User: The target is a barstar family protein from Paenibacillus: MTRIHSASNHFVRLDKRGEVYTLDGEYISDFTTFFIALGEAINGPGGYYGFSLDSISDCLCGGFGTVGPFTIHWKNAHYFLERFEEEWDQEERCYGFSPQQYFMDLLTILVSGGVTVNFFSNKIAKQEGDFEMDIN

The starting binder is a nanobody, numbered sequentially along its chain: EVQLVESGGGLVQPGGSLTLSCAASGSDLIPFYMAWYRQAPGKKRELVAGIIIPRSTNYADSVKGRFTISRDNAKNSVYLQMNSLRAEDTAVYYCAVILDLRGDDQHWGQGTLVTVSS

Where do they meet?

Expert: The nanobody covers a hydrophobic patch on the target's helices, including Leu81, Phe103 and Val111, and the neighboring strand bearing Asn118, Phe119 and Phe120. CDR1 lies along the strand, with binder Ile30 hydrogen-bonded backbone to backbone with target Phe119, while CDR2 and CDR3 reach the helices. All structures here are predicted, and the binding outcomes are computed from them rather than measured.

User: What do the binder mutations D28Q and L101I do together?

Expert: Binder Asp28 in CDR1 touches target Phe120 and shares a backbone hydrogen bond with Ser121, while binder Leu101 in CDR3 touches target Val111. The pair is predicted to diminish binding, so the start remains the reference, the best design so far and the basis for the next variant. No reliable pose emerges, and neither mutation can be blamed alone.

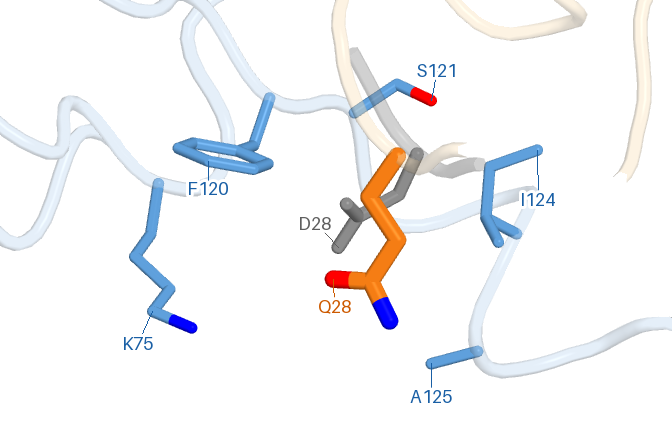
D28Q is overlaid on the earlier pose near target Phe120 and Ser121, with the old side chain gray, the new one orange and target residues blue. Each close-up shows one of several predicted models, with close polar atoms joined by dashes; the text counts only contacts that most of the models share.

User: What about L29E with P54V?

Expert: Binder Leu29 in CDR1 rests on target Asn118 and Phe120, and binder Pro54 in CDR2 on target Leu81, Phe84 and Phe103. This variant is predicted to boost binding and becomes the reference. Glu29 hydrogen-bonds to target Asn118 while still touching Phe120, and Val54 meets target Phe84, Phe103 and Met104. A polar partner for the amide and a branched side chain for the hydrophobic patch could each help, but their effects are not separated.

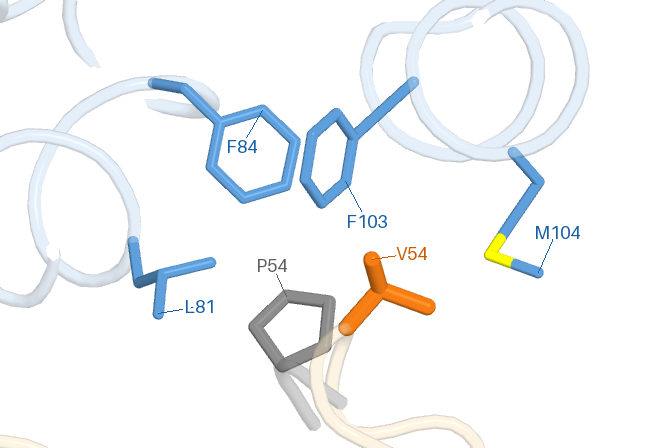
P54V is shown with target Leu81, Phe84, Phe103 and Met104.

User: How does I53L fare?

Expert: Binder Ile53 in CDR2 sits against target Leu81 and Phe119, between helix and strand. Leucine is predicted to diminish binding sharply. The variant cannot be placed with confidence, so no new contacts explain this. Since the two side chains are equal in size, isoleucine's branch near the backbone may matter for the fit.

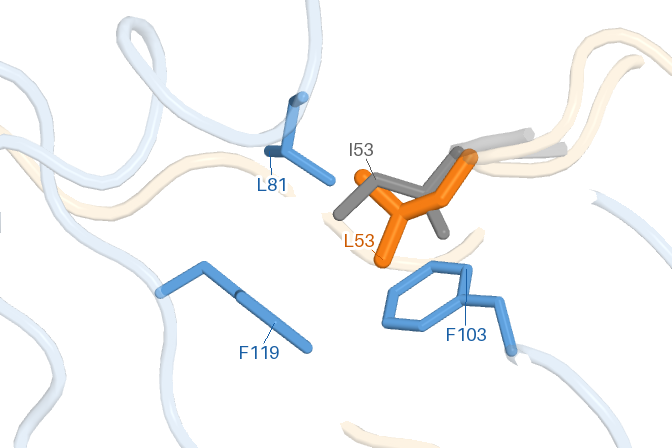
I53L is shown with target Leu81, Phe103 and Phe119.

User: And V54K?

Expert: Binder Val54 contacts target Phe84, Phe103 and Met104. Lysine is predicted to greatly diminish binding, so valine stays. There is no dependable pose, but burying a positive charge among aromatic rings and a methionine would probably be costly.

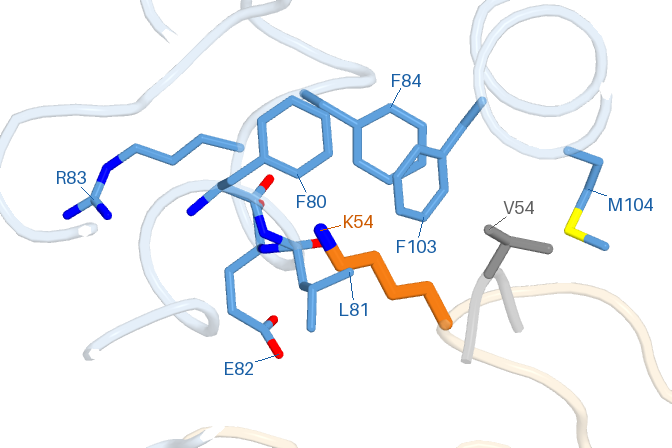
V54K is overlaid on the earlier pose near target Phe84, Phe103 and Met104.

User: What happens with L101F?

Expert: In the reference, binder Leu101 touches target Leu107 and Val111. Predicted binding is essentially unchanged, and the mutation is not kept. Phe101 adds target Met104 and Thr108 to those contacts, and the pose shifts. Binder Phe32, Ile52 and Ile53 gain helix contacts, while binder Ile30 loses target Leu81. The extra packing may merely offset the cost of rearranging.

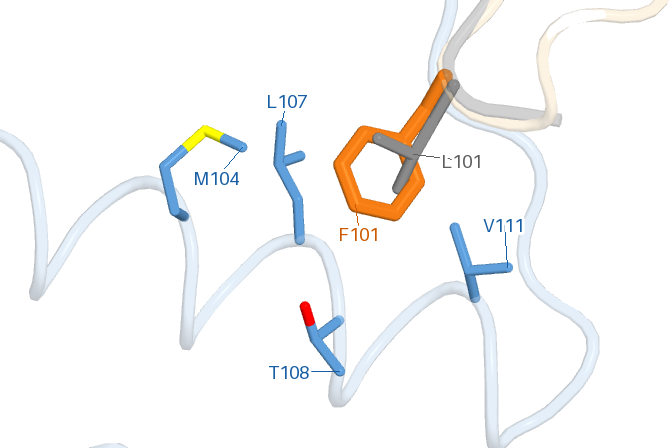
L101F is shown with target Met104, Leu107, Thr108 and Val111.

User: What does V54I do?

Expert: Binder Val54 still lies against target Phe84, Phe103 and Met104. Isoleucine is predicted to boost binding, making this the reference. It keeps those partners and reaches target Gln100, so its extra carbon probably fills the patch more fully. Nearby, binder Phe32 gains target Leu107 and binder Ile52 gains target Met104, although binder Asp28 and Ile30 lose some packing.

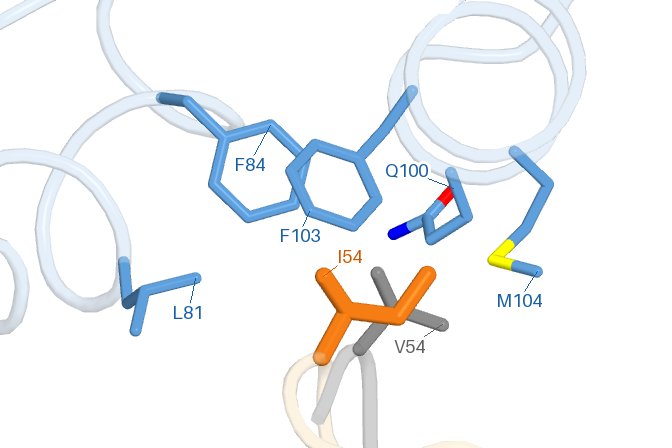
V54I is shown with target Phe84, Gln100, Phe103 and Met104.

User: How about E29F together with I54V?

Expert: Binder Glu29 hydrogen-bonds to target Asn118 and touches Phe120, while binder Ile54 meets target Phe84, Gln100, Phe103 and Met104. The combination is predicted to diminish binding steeply and is dropped. Both new side chains keep the same neighbors, but Phe29 cannot form the hydrogen bond. Returning to valine undoes the previous gain, and losing the polar bond plausibly adds to the cost.

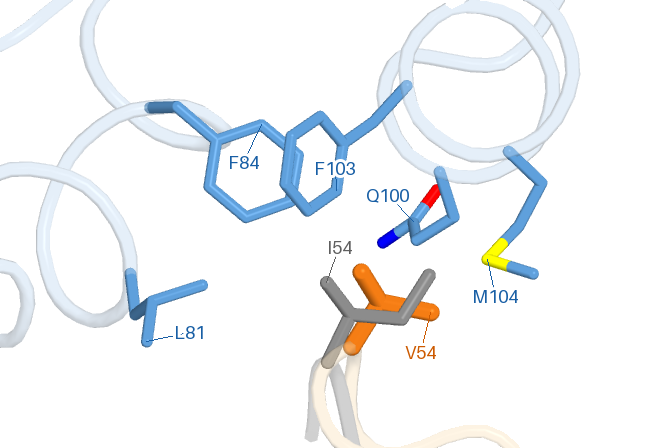
I54V is shown with target Phe84, Gln100, Phe103 and Met104.

User: And F32V?

Expert: Binder Phe32 in CDR1 leans on target Met104 and Leu107. Valine is predicted to diminish binding, so phenylalanine stays. The pose moves, Val32 touches target Phe119 instead, and binder Ile53 loses target Phe103. Valine seems too short to reach the helix as the ring does.

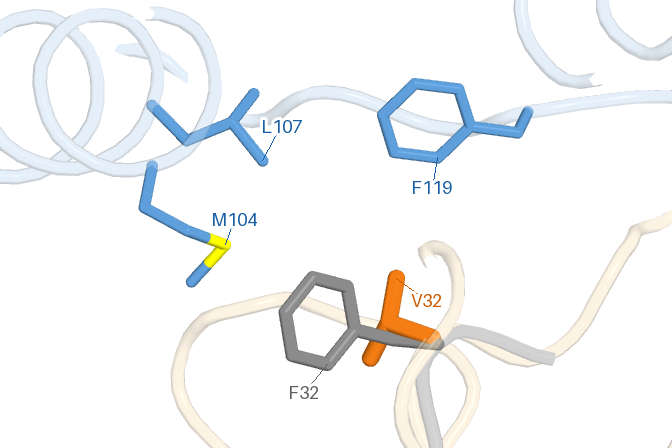
F32V is shown with target Met104, Leu107 and Phe119.

User: What comes of E29S with F32W?

Expert: Binder Glu29 bonds to target Asn118 and rests on Phe120, and binder Phe32 contacts target Met104 and Leu107. Together the mutations are predicted to diminish binding greatly, and neither is kept. Trp32 retains both helix contacts, whereas Ser29 touches only target Phe120. Serine is probably too short for the hydrogen bond, though a cost from the bulkier tryptophan cannot be excluded.

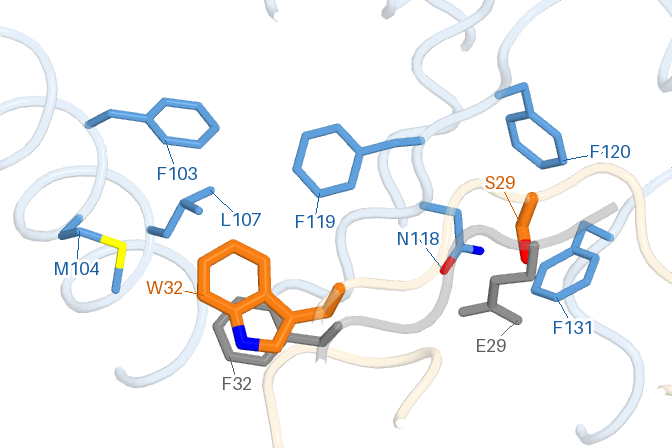
E29S and F32W are shown with target Met104, Leu107, Asn118 and Phe120.

User: How does L101W compare?

Expert: Binder Leu101 lies against target Leu107 and Val111. Tryptophan is predicted to diminish binding, leaving the reference as it is. Trp101 keeps only target Val111, and binder Ile52 parts from target Met104. The double ring may be too large to settle where phenylalanine is tolerated.

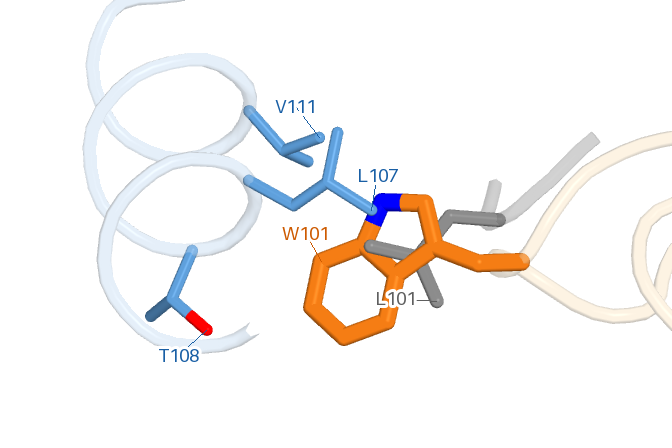
L101W is shown with target Leu107, Thr108 and Val111.

User: What about D28T?

Expert: Binder Asp28 now hydrogen-bonds to target Ser121, both backbone to backbone and through a further backbone bond. The mutation is predicted to diminish binding, so aspartate stays. Thr28 keeps the backbone pairing and touches target Asn122, but the further bond disappears, as does the contact of binder Ile52 with target Met104. Threonine's branching may distort the backbone's fit against this target loop.

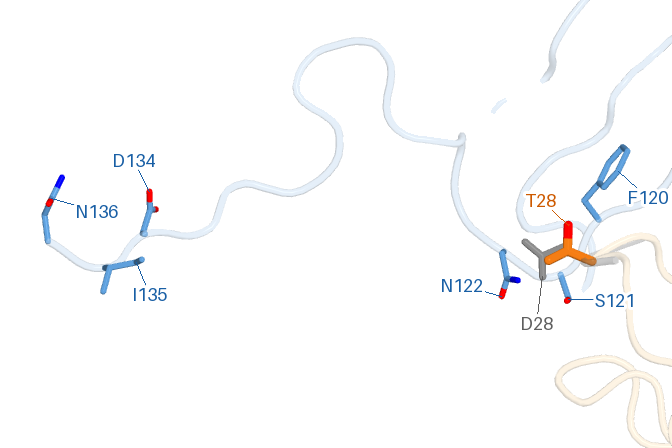
D28T is shown with target Phe120, Ser121 and Asn122.

User: And I54S?

Expert: Binder Ile54 spans target Phe84, Gln100, Phe103 and Met104. Serine is predicted to diminish binding severely and is not adopted. Ser54 reaches only target Phe84, and binder Ile53 loses target Phe103. A small polar group likely leaves this hydrophobic patch poorly filled.

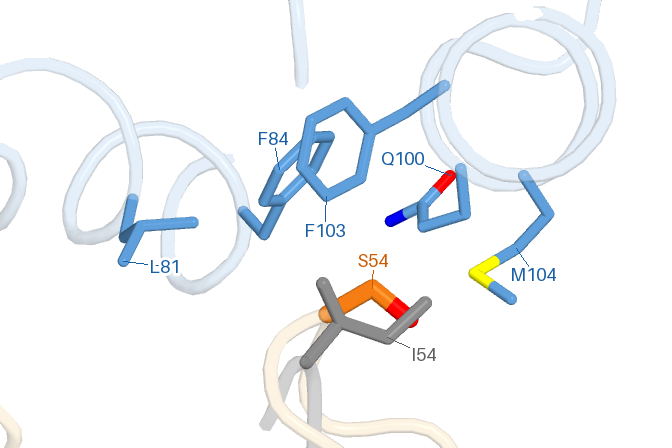
I54S is shown with target Phe84, Gln100, Phe103 and Met104.

User: What does I53Y do?

Expert: Binder Ile53 nestles among target Leu81, Phe103 and Phe119. Tyrosine is predicted to diminish binding by a wide margin, so isoleucine stays. Tyr53 keeps those contacts and adds target Leu107, but binder Phe32 loses that same leucine and binder Glu29 loses its bond to target Asn118. The ring appears to crowd CDR1. Alongside I53L, this suggests a site sensitive to shape.

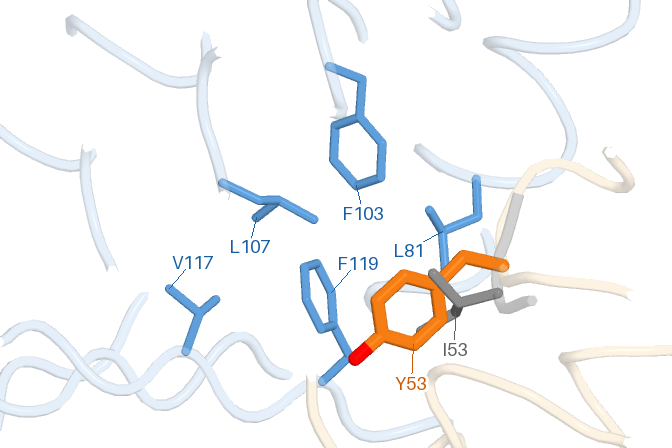
I53Y is shown with target Leu81, Phe103, Leu107 and Phe119.

User: How does L101T fare?

Expert: Binder Leu101 contacts target Leu107 and Val111 on the helix. Threonine is predicted to boost binding strongly, and this variant becomes the reference. Thr101 touches target Leu107, Val117 and Phe119, and both its backbone and its hydroxyl hydrogen-bond to the backbone of Val117. Binder Asp100 also gains target Thr116. The small, polar side chain probably lets CDR3 pair with the strand, whereas leucine, phenylalanine and tryptophan stay on the helix.

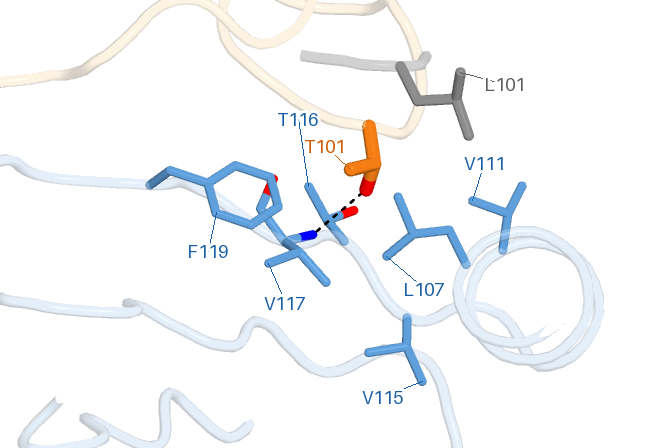
L101T is shown with target Leu107, Thr116, Val117 and Phe119.

User: What about D28Y with D100N?

Expert: Binder Asp28 hydrogen-bonds to target Ser121 and Asn122, and binder Asp100 in CDR3 touches target Thr116. Binding is predicted to stay about level, so the reference stands. Tyr28 keeps the backbone pairing with target Ser121 and trades its other bonds for packing against target Ile124, Lys126 and Phe131. Asn100 still meets target Thr116. New packing may balance the lost bonds, or the mutations may offset each other.

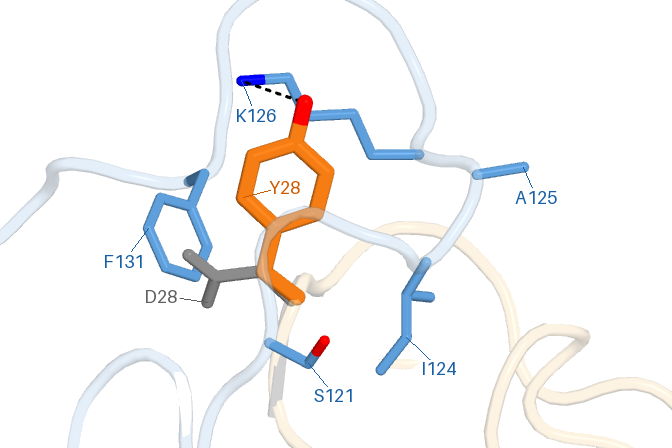
D28Y is shown near target Ser121, Ile124, Lys126 and Phe131, with the old binder overlaid on the new pose.

User: Which design ranks highest overall?

Expert: The variant carrying L29E, P54I and L101T has a confidently modelled interface and is predicted to bind far better than the start. Its sequence is: EVQLVESGGGLVQPGGSLTLSCAASGSDEIPFYMAWYRQAPGKKRELVAGIIIIRSTNYADSVKGRFTISRDNAKNSVYLQMNSLRAEDTAVYYCAVILDTRGDDQHWGQGTLVTVSS

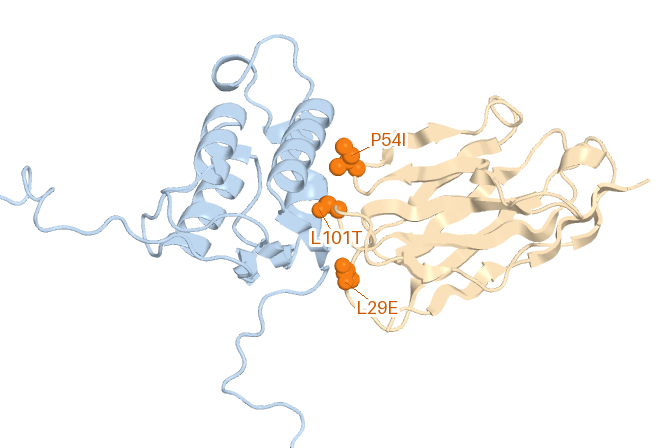
The whole final complex shows the target in pale blue, the binder in pale orange and the side chains that differ from the start as orange spheres.

User: What does this target want from a binder?

Expert: The predictions favor a closely fitted hydrophobic center with hydrogen bonds along the target's strand. In the center, they favor isoleucine at binder positions 53 and 54, against target Leu81, Phe84, Phe103 and Met104, and phenylalanine at 32, against target Leu107.

Along the strand, they favor a small hydroxyl-bearing side chain, binder Thr101, at target Val117, and a long polar one, binder Glu29, at target Asn118, though position 29 only ever changes alongside another. Binder Ile30 and Asp28 add backbone bonds to target Phe119 and Ser121.

They disfavor lysine or serine at binder position 54, leucine or tyrosine at 53, valine at 32, threonine at 28 and tryptophan at 101. They also weigh against added bulk that gains a contact at the expense of its neighbors' interactions.